A proline sits in a short loop just past the end of a helix, offering its ring to any binder that comes near. It belongs to the target here, an archaeal DUF1699 domain-containing protein, and the binder is a nanobody. All structures and binding changes below come from a structure prediction model, not from experiments.

Target: MKVFKAKRKEDMIAHIREGFTDAEVYITLRPCIDIVVELLENGPNLATIYCPPSLYKLTSDRVRHALEKVGISLEPMGGGAGRPRVYSENDVVEIRKLQKLGHSITRISKELGIPRRTIYYLLRDEDLGTRQP

Starting nanobody: QVQLVESGGGLVQAGGSLRLSCAASGRPISEYTMAWFRQAPGKEREFVAAVLRSGNIQYADSVKGRFTISRDNAKNTVFLQMNSLKPEDTAVYYCAARSPFNSGGSQGLGVYWGQGTQVTVSS

This is the structural model for those sequences.
């Protein structure tokens, strides 16, 4: 997952314009039209945009509609204004505990605040002996 | 709006080369980010290469140094030159055109796909 962290829109756009091939990105600013346009222009493999829940709630219907038309998901991530977590051994242990209690990946995602796709990667990496964020 | 037709797939021995073409009609390819994706049996579709509207080019790590994407705006065609082919490159290859986000109008958002062309690399 690619992280675009900036205080100013212009700085974030400059980083986005370097280009990226990631399917998932996290941004620390509200998904406005200018940012979304640059993500689409410079991320030919983009499928999902994550942002803090407060900024997700502030995203306009126009932006949401545009993303839907091009098949890109907008999703909240994190406990407010924070950046994506660096996931660790302790996160995997918690996921495994909930799996043993019979919780689905969807339910574990909601309970731990970890995206379903990240849970899949964490469990796959543990099975292969490799850890990646 | 835009229609895409891939060609140039086939059977080739490992180490060989193929050149895929994506002929576009209806709209100029300069208006889109043009990309190649591929899907192997039992796998999800994966990104291969793109030429952005800026002219910048991006490749998946698995094909860097072996594949070259190019476009010919006069012929309205995108190419994928595939060299040093490996059995892992076996897949259906799709051409895609992604329209820009148009904040000023109701026009033109979408992703358009070709039908795909089969590439099979024998060992």
């Amino acid at each position: 997952m690619k992280v675009f962290k900036a205080k100013r829109k212009e700085d974030m756009i400059a980083h986005i314009r370097e280009g990226f091939t990631d399917a998932e990105v996290y941004i620390t600013l509200r998904p406005c039209i200018d940012i979304v346009v640059e993500l689409l222009e410079n991320g030919p493999n983009l499928a999902t945009i994550y942002c803090p829940p407060s900024l997700y709630k502030l995203t306009s219907d126009r932006v949401r509609h545009a993303l839907e038309k091009v098949g890109i998901s907008l999703e909240p991530m994190g406990g407010g204004a924070g950046r994506p977590r660096v996931y660790s051994e302790n996160d995997v242990v918690e996921i495994r505990k909930l799996q043993k209690l019979g919780h689905s990946i969807t339910r574990i995602s909601k309970e731990l605040g970890i995206p379903r796709r990240t849970i899949y990667y964490l469990l796959r990496d543990e099975d292969l002996g490799t850890r990646q964020p | 709006q835009v229609q895409l037709v891939e060609s140039g797939g086939g059977l080739v021995q490992a180490g060989g080369s193929l050149r895929l073409s994506c002929a576009a009609s209806g709209r100029p390819i300069s208006e889109y980010t043009m990309a190649w994706f591929r899907q192997a049996p039992g796998k999800e579709r994966e990104f291969v290469a793109a030429v952005l509207r800026s002219g910048n080019i991006q490749y998946a790590d698995s094909v860097k140094g072996r594949f070259t994407i190019s476009r010919d705006n006069a012929k309205n065609t995108v190419f994928l030159q595939m060299n040093s082919l490996k059995p892992e490159d076996t897949a259906v290859y799709y051409c895609a055109a992604r329209s820009p986000f148009n904040s000023g109008g109701s026009q033109g958002l979408g992703v358009y796909w070709g039908q795909g062309t089969q590439v099979t690399v024998s060992s």

Numbering runs sequentially along each chain, and swaps always refer to the nanobody. At the start, framework residue F47 and CDR2 gather around that proline, target P44, while CDR3 reaches the helices bearing target V37 and A66.

What happens with A50F and S103T?

Prediction: The pair is computed to be strongly unfavorable, and the model cannot place it reliably. A50 in CDR2 rests against target P44, while S103 in CDR3 only grazes target R62. A phenyl ring may be too bulky where a methyl group fitted.

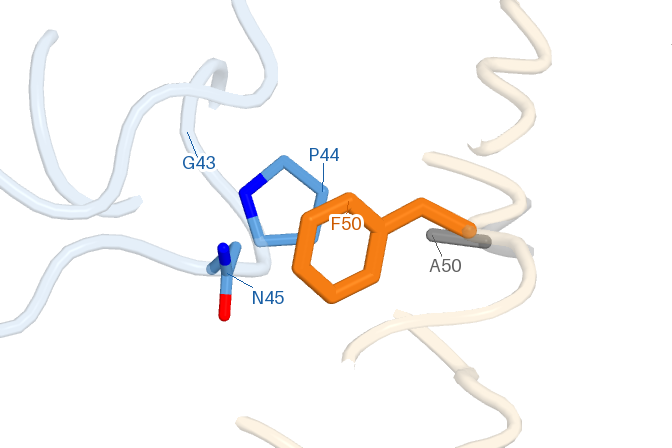
A50F overlaid on the earlier pose near target G43, P44 and N45, with the old side chain gray, the new one orange and the target blue. In every panel, a dashed line is a polar contact in that particular model; the description keeps to bonds found in a majority of the models.

How about R98L, F101W and G110D, all in CDR3?

Prediction: This mutant is computed to be very unfavorable, with no dependable pose. R98 hydrogen-bonds to the backbone of target G43 and L46, which a leucine side chain cannot do. Tryptophan also adds bulk against target I33, V37 and A66, and aspartate puts a charge near target V70.

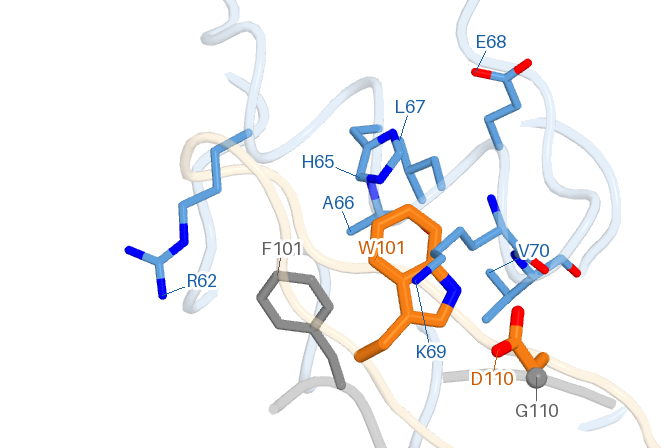
F101W and G110D overlaid on the earlier pose near target A66, K69 and V70.

Can R98Q and S103Y improve the fit?

Prediction: They too are computed to be highly unfavorable, leaving the docking uncertain. Glutamine can donate hydrogen bonds but may lack arginine's reach to the target backbone. The bulky tyrosine could share the blame.

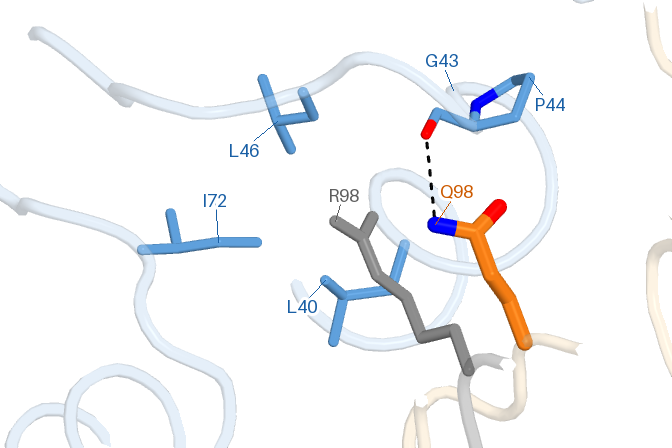
R98Q beside target L40, G43 and L46.

What do L52W and Q58Y do in CDR2?

Prediction: The result is computed to be sharply unfavorable, and no convincing pose emerges. Both original residues touch target P44, so two large rings may crowd that loop.

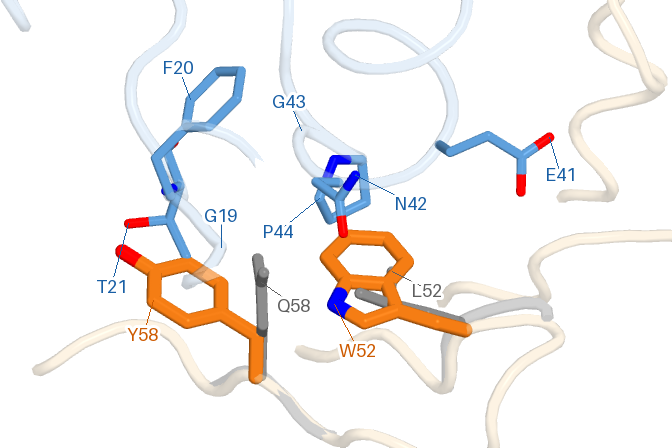
L52W and Q58Y overlaid on the earlier pose near target T21, N42 and P44.

And Q58F with L109F?

Prediction: The combination is computed to be strongly favorable and becomes the running best. F58 gives up glutamine's hydrogen bond to the target N42 backbone but still covers target G19 and T21. In CDR3, L109 touched target A66 and K69, whereas F109 spreads across V37, L40, A66 and V70, a nonpolar patch that plausibly suits a broad ring. Nanobody P100 also gains contact with target E41.

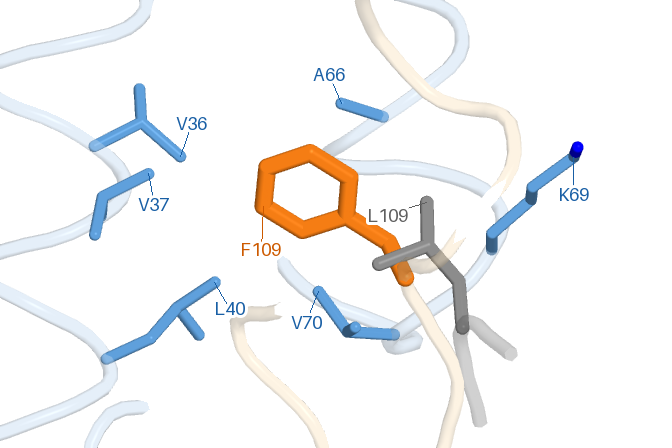
L109F among target V37, L40, A66 and V70.

Where do R53L and V111L lead?

Prediction: They are computed to be very unfavorable. In CDR2, leucine still touches target E41 but cannot form arginine's salt bridge, a likely cost. In CDR3, L111 only brushes target V70, where valine sat snugly.

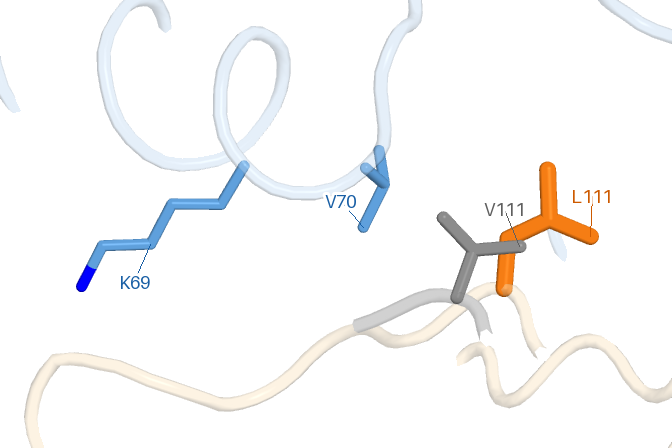
V111L beside target K69 and V70.

What comes of L52Y, P100W and Q107D?

Prediction: The trio is computed to be unfavorable. Y52 gains a hydrogen bond to the target L40 backbone and W100 one to target E41, while D107 loses a faint contact with target K69. However, R53 loses its salt bridge and A50 leaves target P44, suggesting that the new rings displace useful contacts.

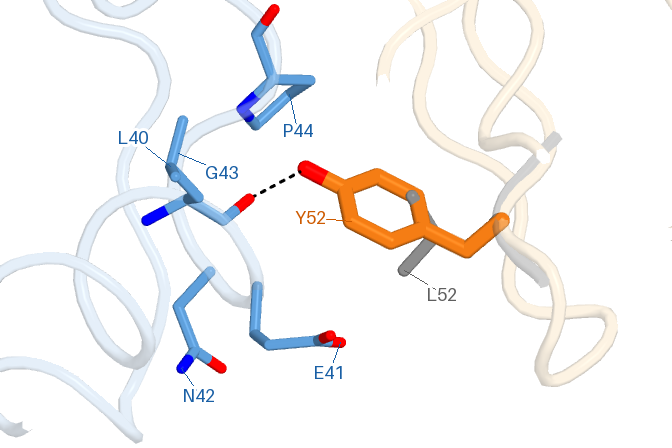
L52Y near target L40, E41 and P44, with the old binder overlaid on the new pose.

How does CDR3 take S99Q, G104D and F109Y?

Prediction: This set is computed to be unfavorable. Q99 drifts off target V70, and D104 barely reaches target R62. Y109 keeps target V70 and picks up K69 but leaves V37, L40 and A66, perhaps because its hydroxyl suits that greasy patch poorly.

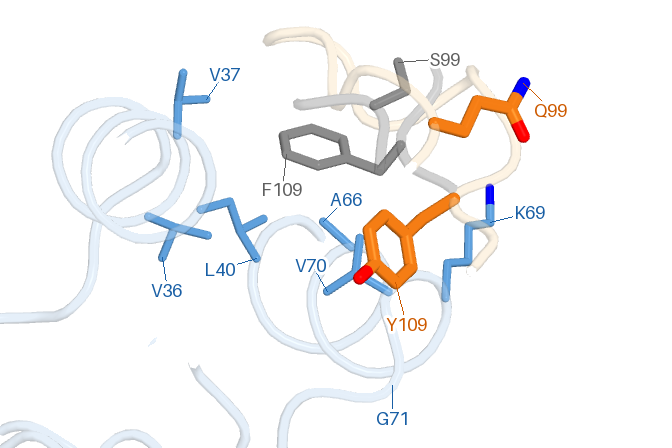
F109Y and S99Q near target V37, L40, K69 and V70.

What about L52N with G110K?

Prediction: Computed to be favorable, both swaps join the running best. Leucine leaned on target N42 and P44, whereas the polar asparagine hydrogen-bonds to the target E41 backbone. F58 now covers N42 and P44, and R98 trades its backbone bond with target L46 for one with L40. K110 only skims the target, so position 52 seems the likelier contributor.

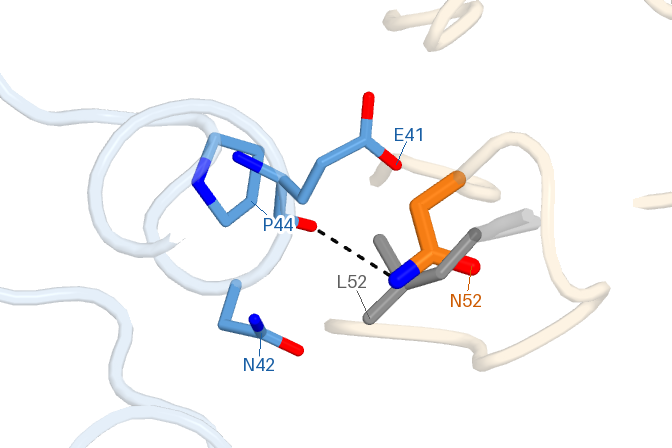
L52N beside target E41, N42 and P44.

How do N56D and F58L fare in CDR2?

Prediction: The mutant is computed to be highly unfavorable and cannot be docked with confidence. Leucine may not span target G19, T21, N42 and P44 as the ring does. N56 hardly touched target N42, but aspartate adds a negative charge to a site that already has acidic residues.

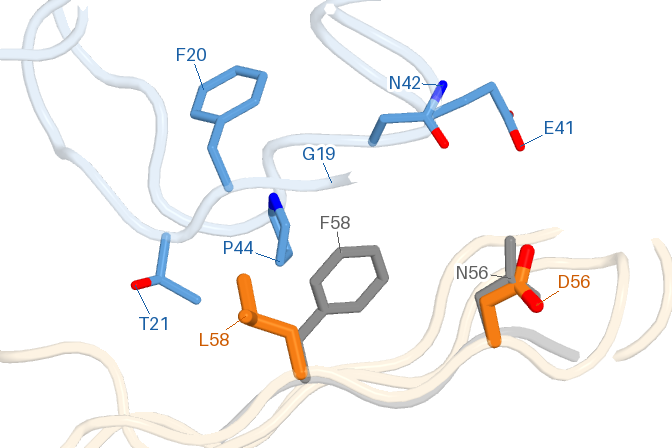
F58L and N56D overlaid on the earlier pose near target G19, T21, N42 and P44.

What if T33K is paired with F109L?

Prediction: That pairing is computed to be strongly unfavorable, with no settled pose. T33 in CDR1 lies just off target L40, E41 and P44, where lysine may not fit. Position 109 loses its ring, although the starting design docked with leucine there.

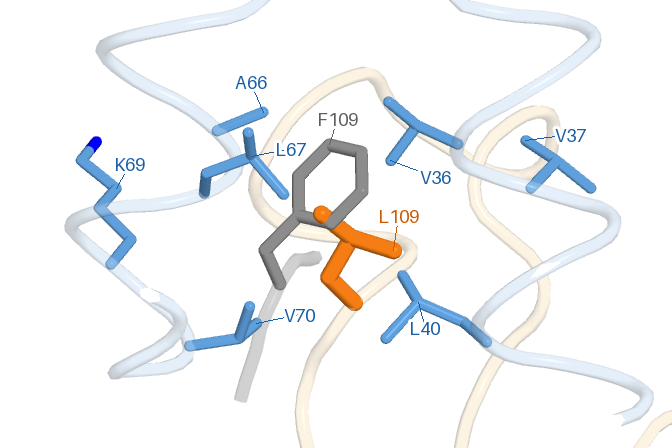
F109L overlaid on the earlier pose near target V37, L40, A66 and V70.

And Y59I with F109S?

Prediction: These swaps are computed to be unfavorable. Position 59 in CDR2 stays marginal at target T21. S109 makes a backbone-to-backbone hydrogen bond with target V70, and F101 gains target I33 and V36, but apparently neither replaces the ring's nonpolar contacts.

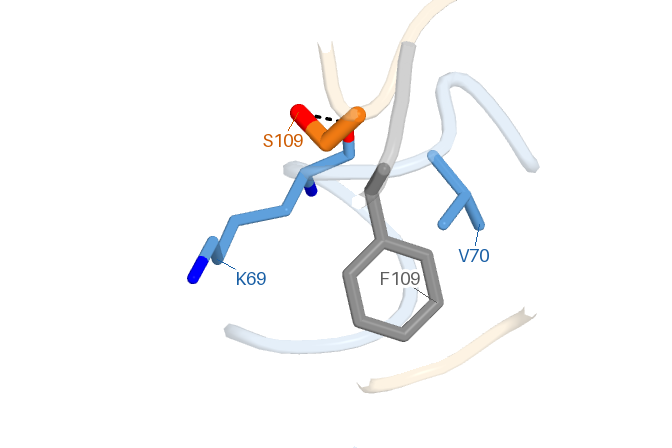
F109S beside target K69 and V70, with the old binder overlaid on the new pose.

What follows from F58L and R98N?

Prediction: The outcome is computed to be very unfavorable, and the placement is unreliable. Both side chains shrink at well-connected positions. Asparagine is probably too short to reach the backbone of target L40 and G43 as arginine does.

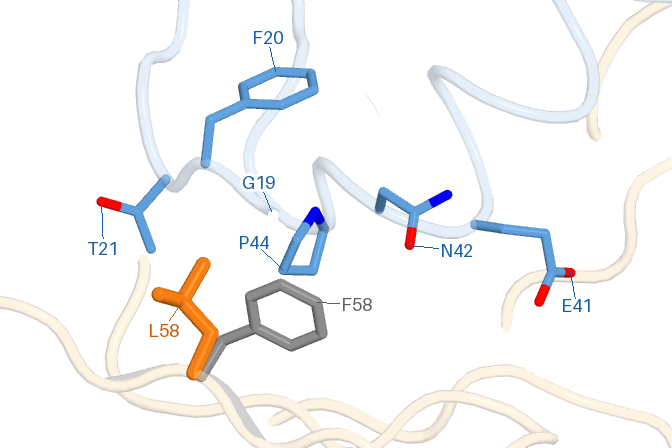
F58L overlaid on the earlier pose near target G19, T21, N42 and P44.

How do N52K, R53F and F101L perform?

Prediction: Together they are computed to be sharply unfavorable, without a trustworthy pose. They replace both residues that bond to target E41, and the ring against target V37. Lysine's charge evidently does not rescue the combination.

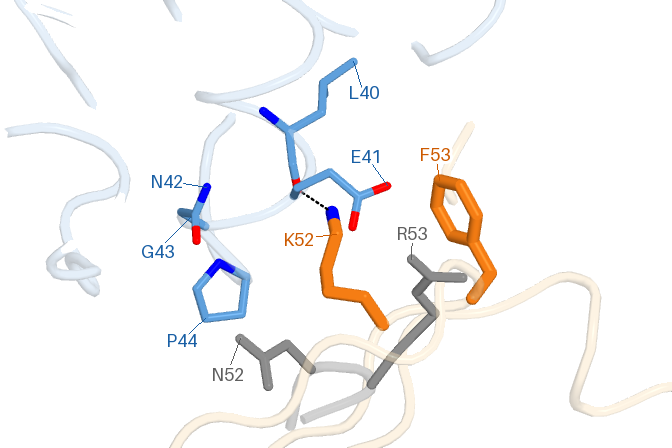
N52K and R53F near target E41, N42 and P44.

What do N56K, Q107L and V111L bring?

Prediction: This mutant is computed to be favorable, and all three swaps carry forward. Where asparagine grazed target N42, the longer K56 hydrogen-bonds to the backbone of target R17 and E18, plausibly driving the gain. L107 makes light new contacts with target I33, V37 and R62. L111 holds target V70 this time, so V111L is not always at odds with that contact.

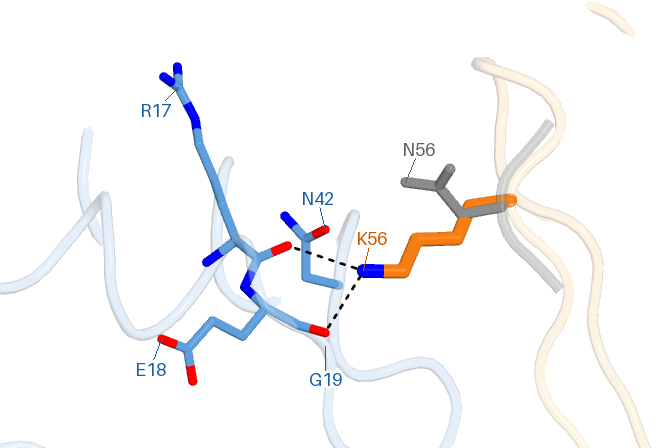
N56K beside target R17, E18 and N42.

What about F58N, F101M and L107I?

Prediction: The three are computed to be strongly unfavorable, and the model finds no clear pose. L107 was peripheral, so losing the rings against target P44 and V37 seems the likelier cause.

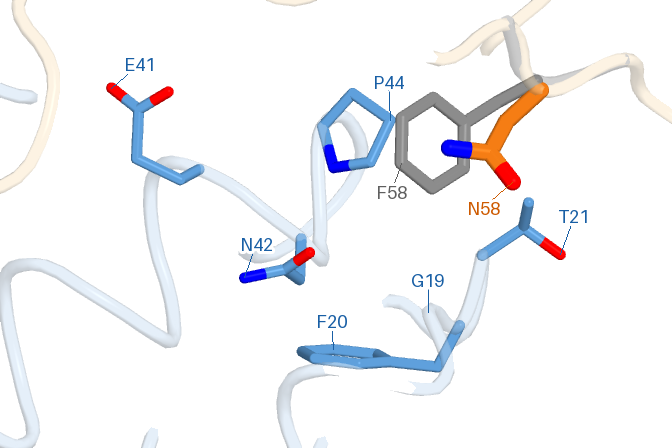
F58N overlaid on the earlier pose near target G19, T21, N42 and P44.

How does K56V work with L111D?

Prediction: The pair is computed to be unfavorable. Valine cannot make lysine's bonds to target R17 and E18, and D111 sets a charge against nonpolar target V70. R98 also loses its bond to target G43, and P100 slips off target V37 and L40.

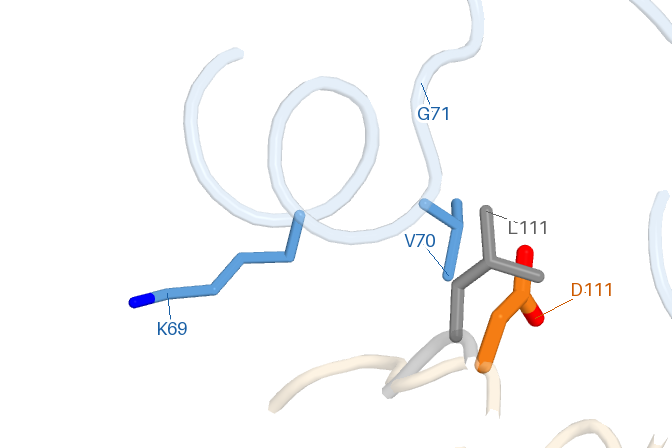
L111D beside target K69, V70 and G71.

The overall best carries L52N, N56K, Q58F, Q107L, L109F, G110K and V111L. It has a confidently modelled interface and is computed to be strongly favorable relative to the start.

Final nanobody: QVQLVESGGGLVQAGGSLRLSCAASGRPISEYTMAWFRQAPGKEREFVAAVNRSGKIFYADSVKGRFTISRDNAKNTVFLQMNSLKPEDTAVYYCAARSPFNSGGSLGFKLYWGQGTQVTVSS

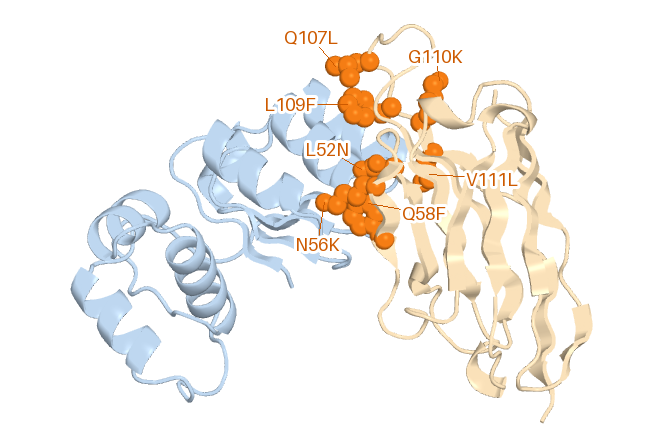
The final complex, with the target pale blue, the nanobody pale orange and the changed side chains as orange spheres.

So what does this target want? Swaps always came in groups, so individual roles remain inferences, but the predictions favor two nonpolar contact areas. Nanobody F47, a small A50 and F58 cover the target's T21 and P44 region. F109, supported by P100, F101 and L111, covers the helical patch around target V37, L40, A66 and V70.

The predictions also favor hydrogen-bond donors aimed at the target backbone: N52 for E41, K56 for R17 and E18, and R98 for L40, G43 and L46. R53 adds a salt bridge to target E41. They argue against replacing either arginine, putting bulky rings at binder positions 50 or 52, shrinking the phenylalanines at 58, 101 or 109, and placing polar side chains on the helical patch.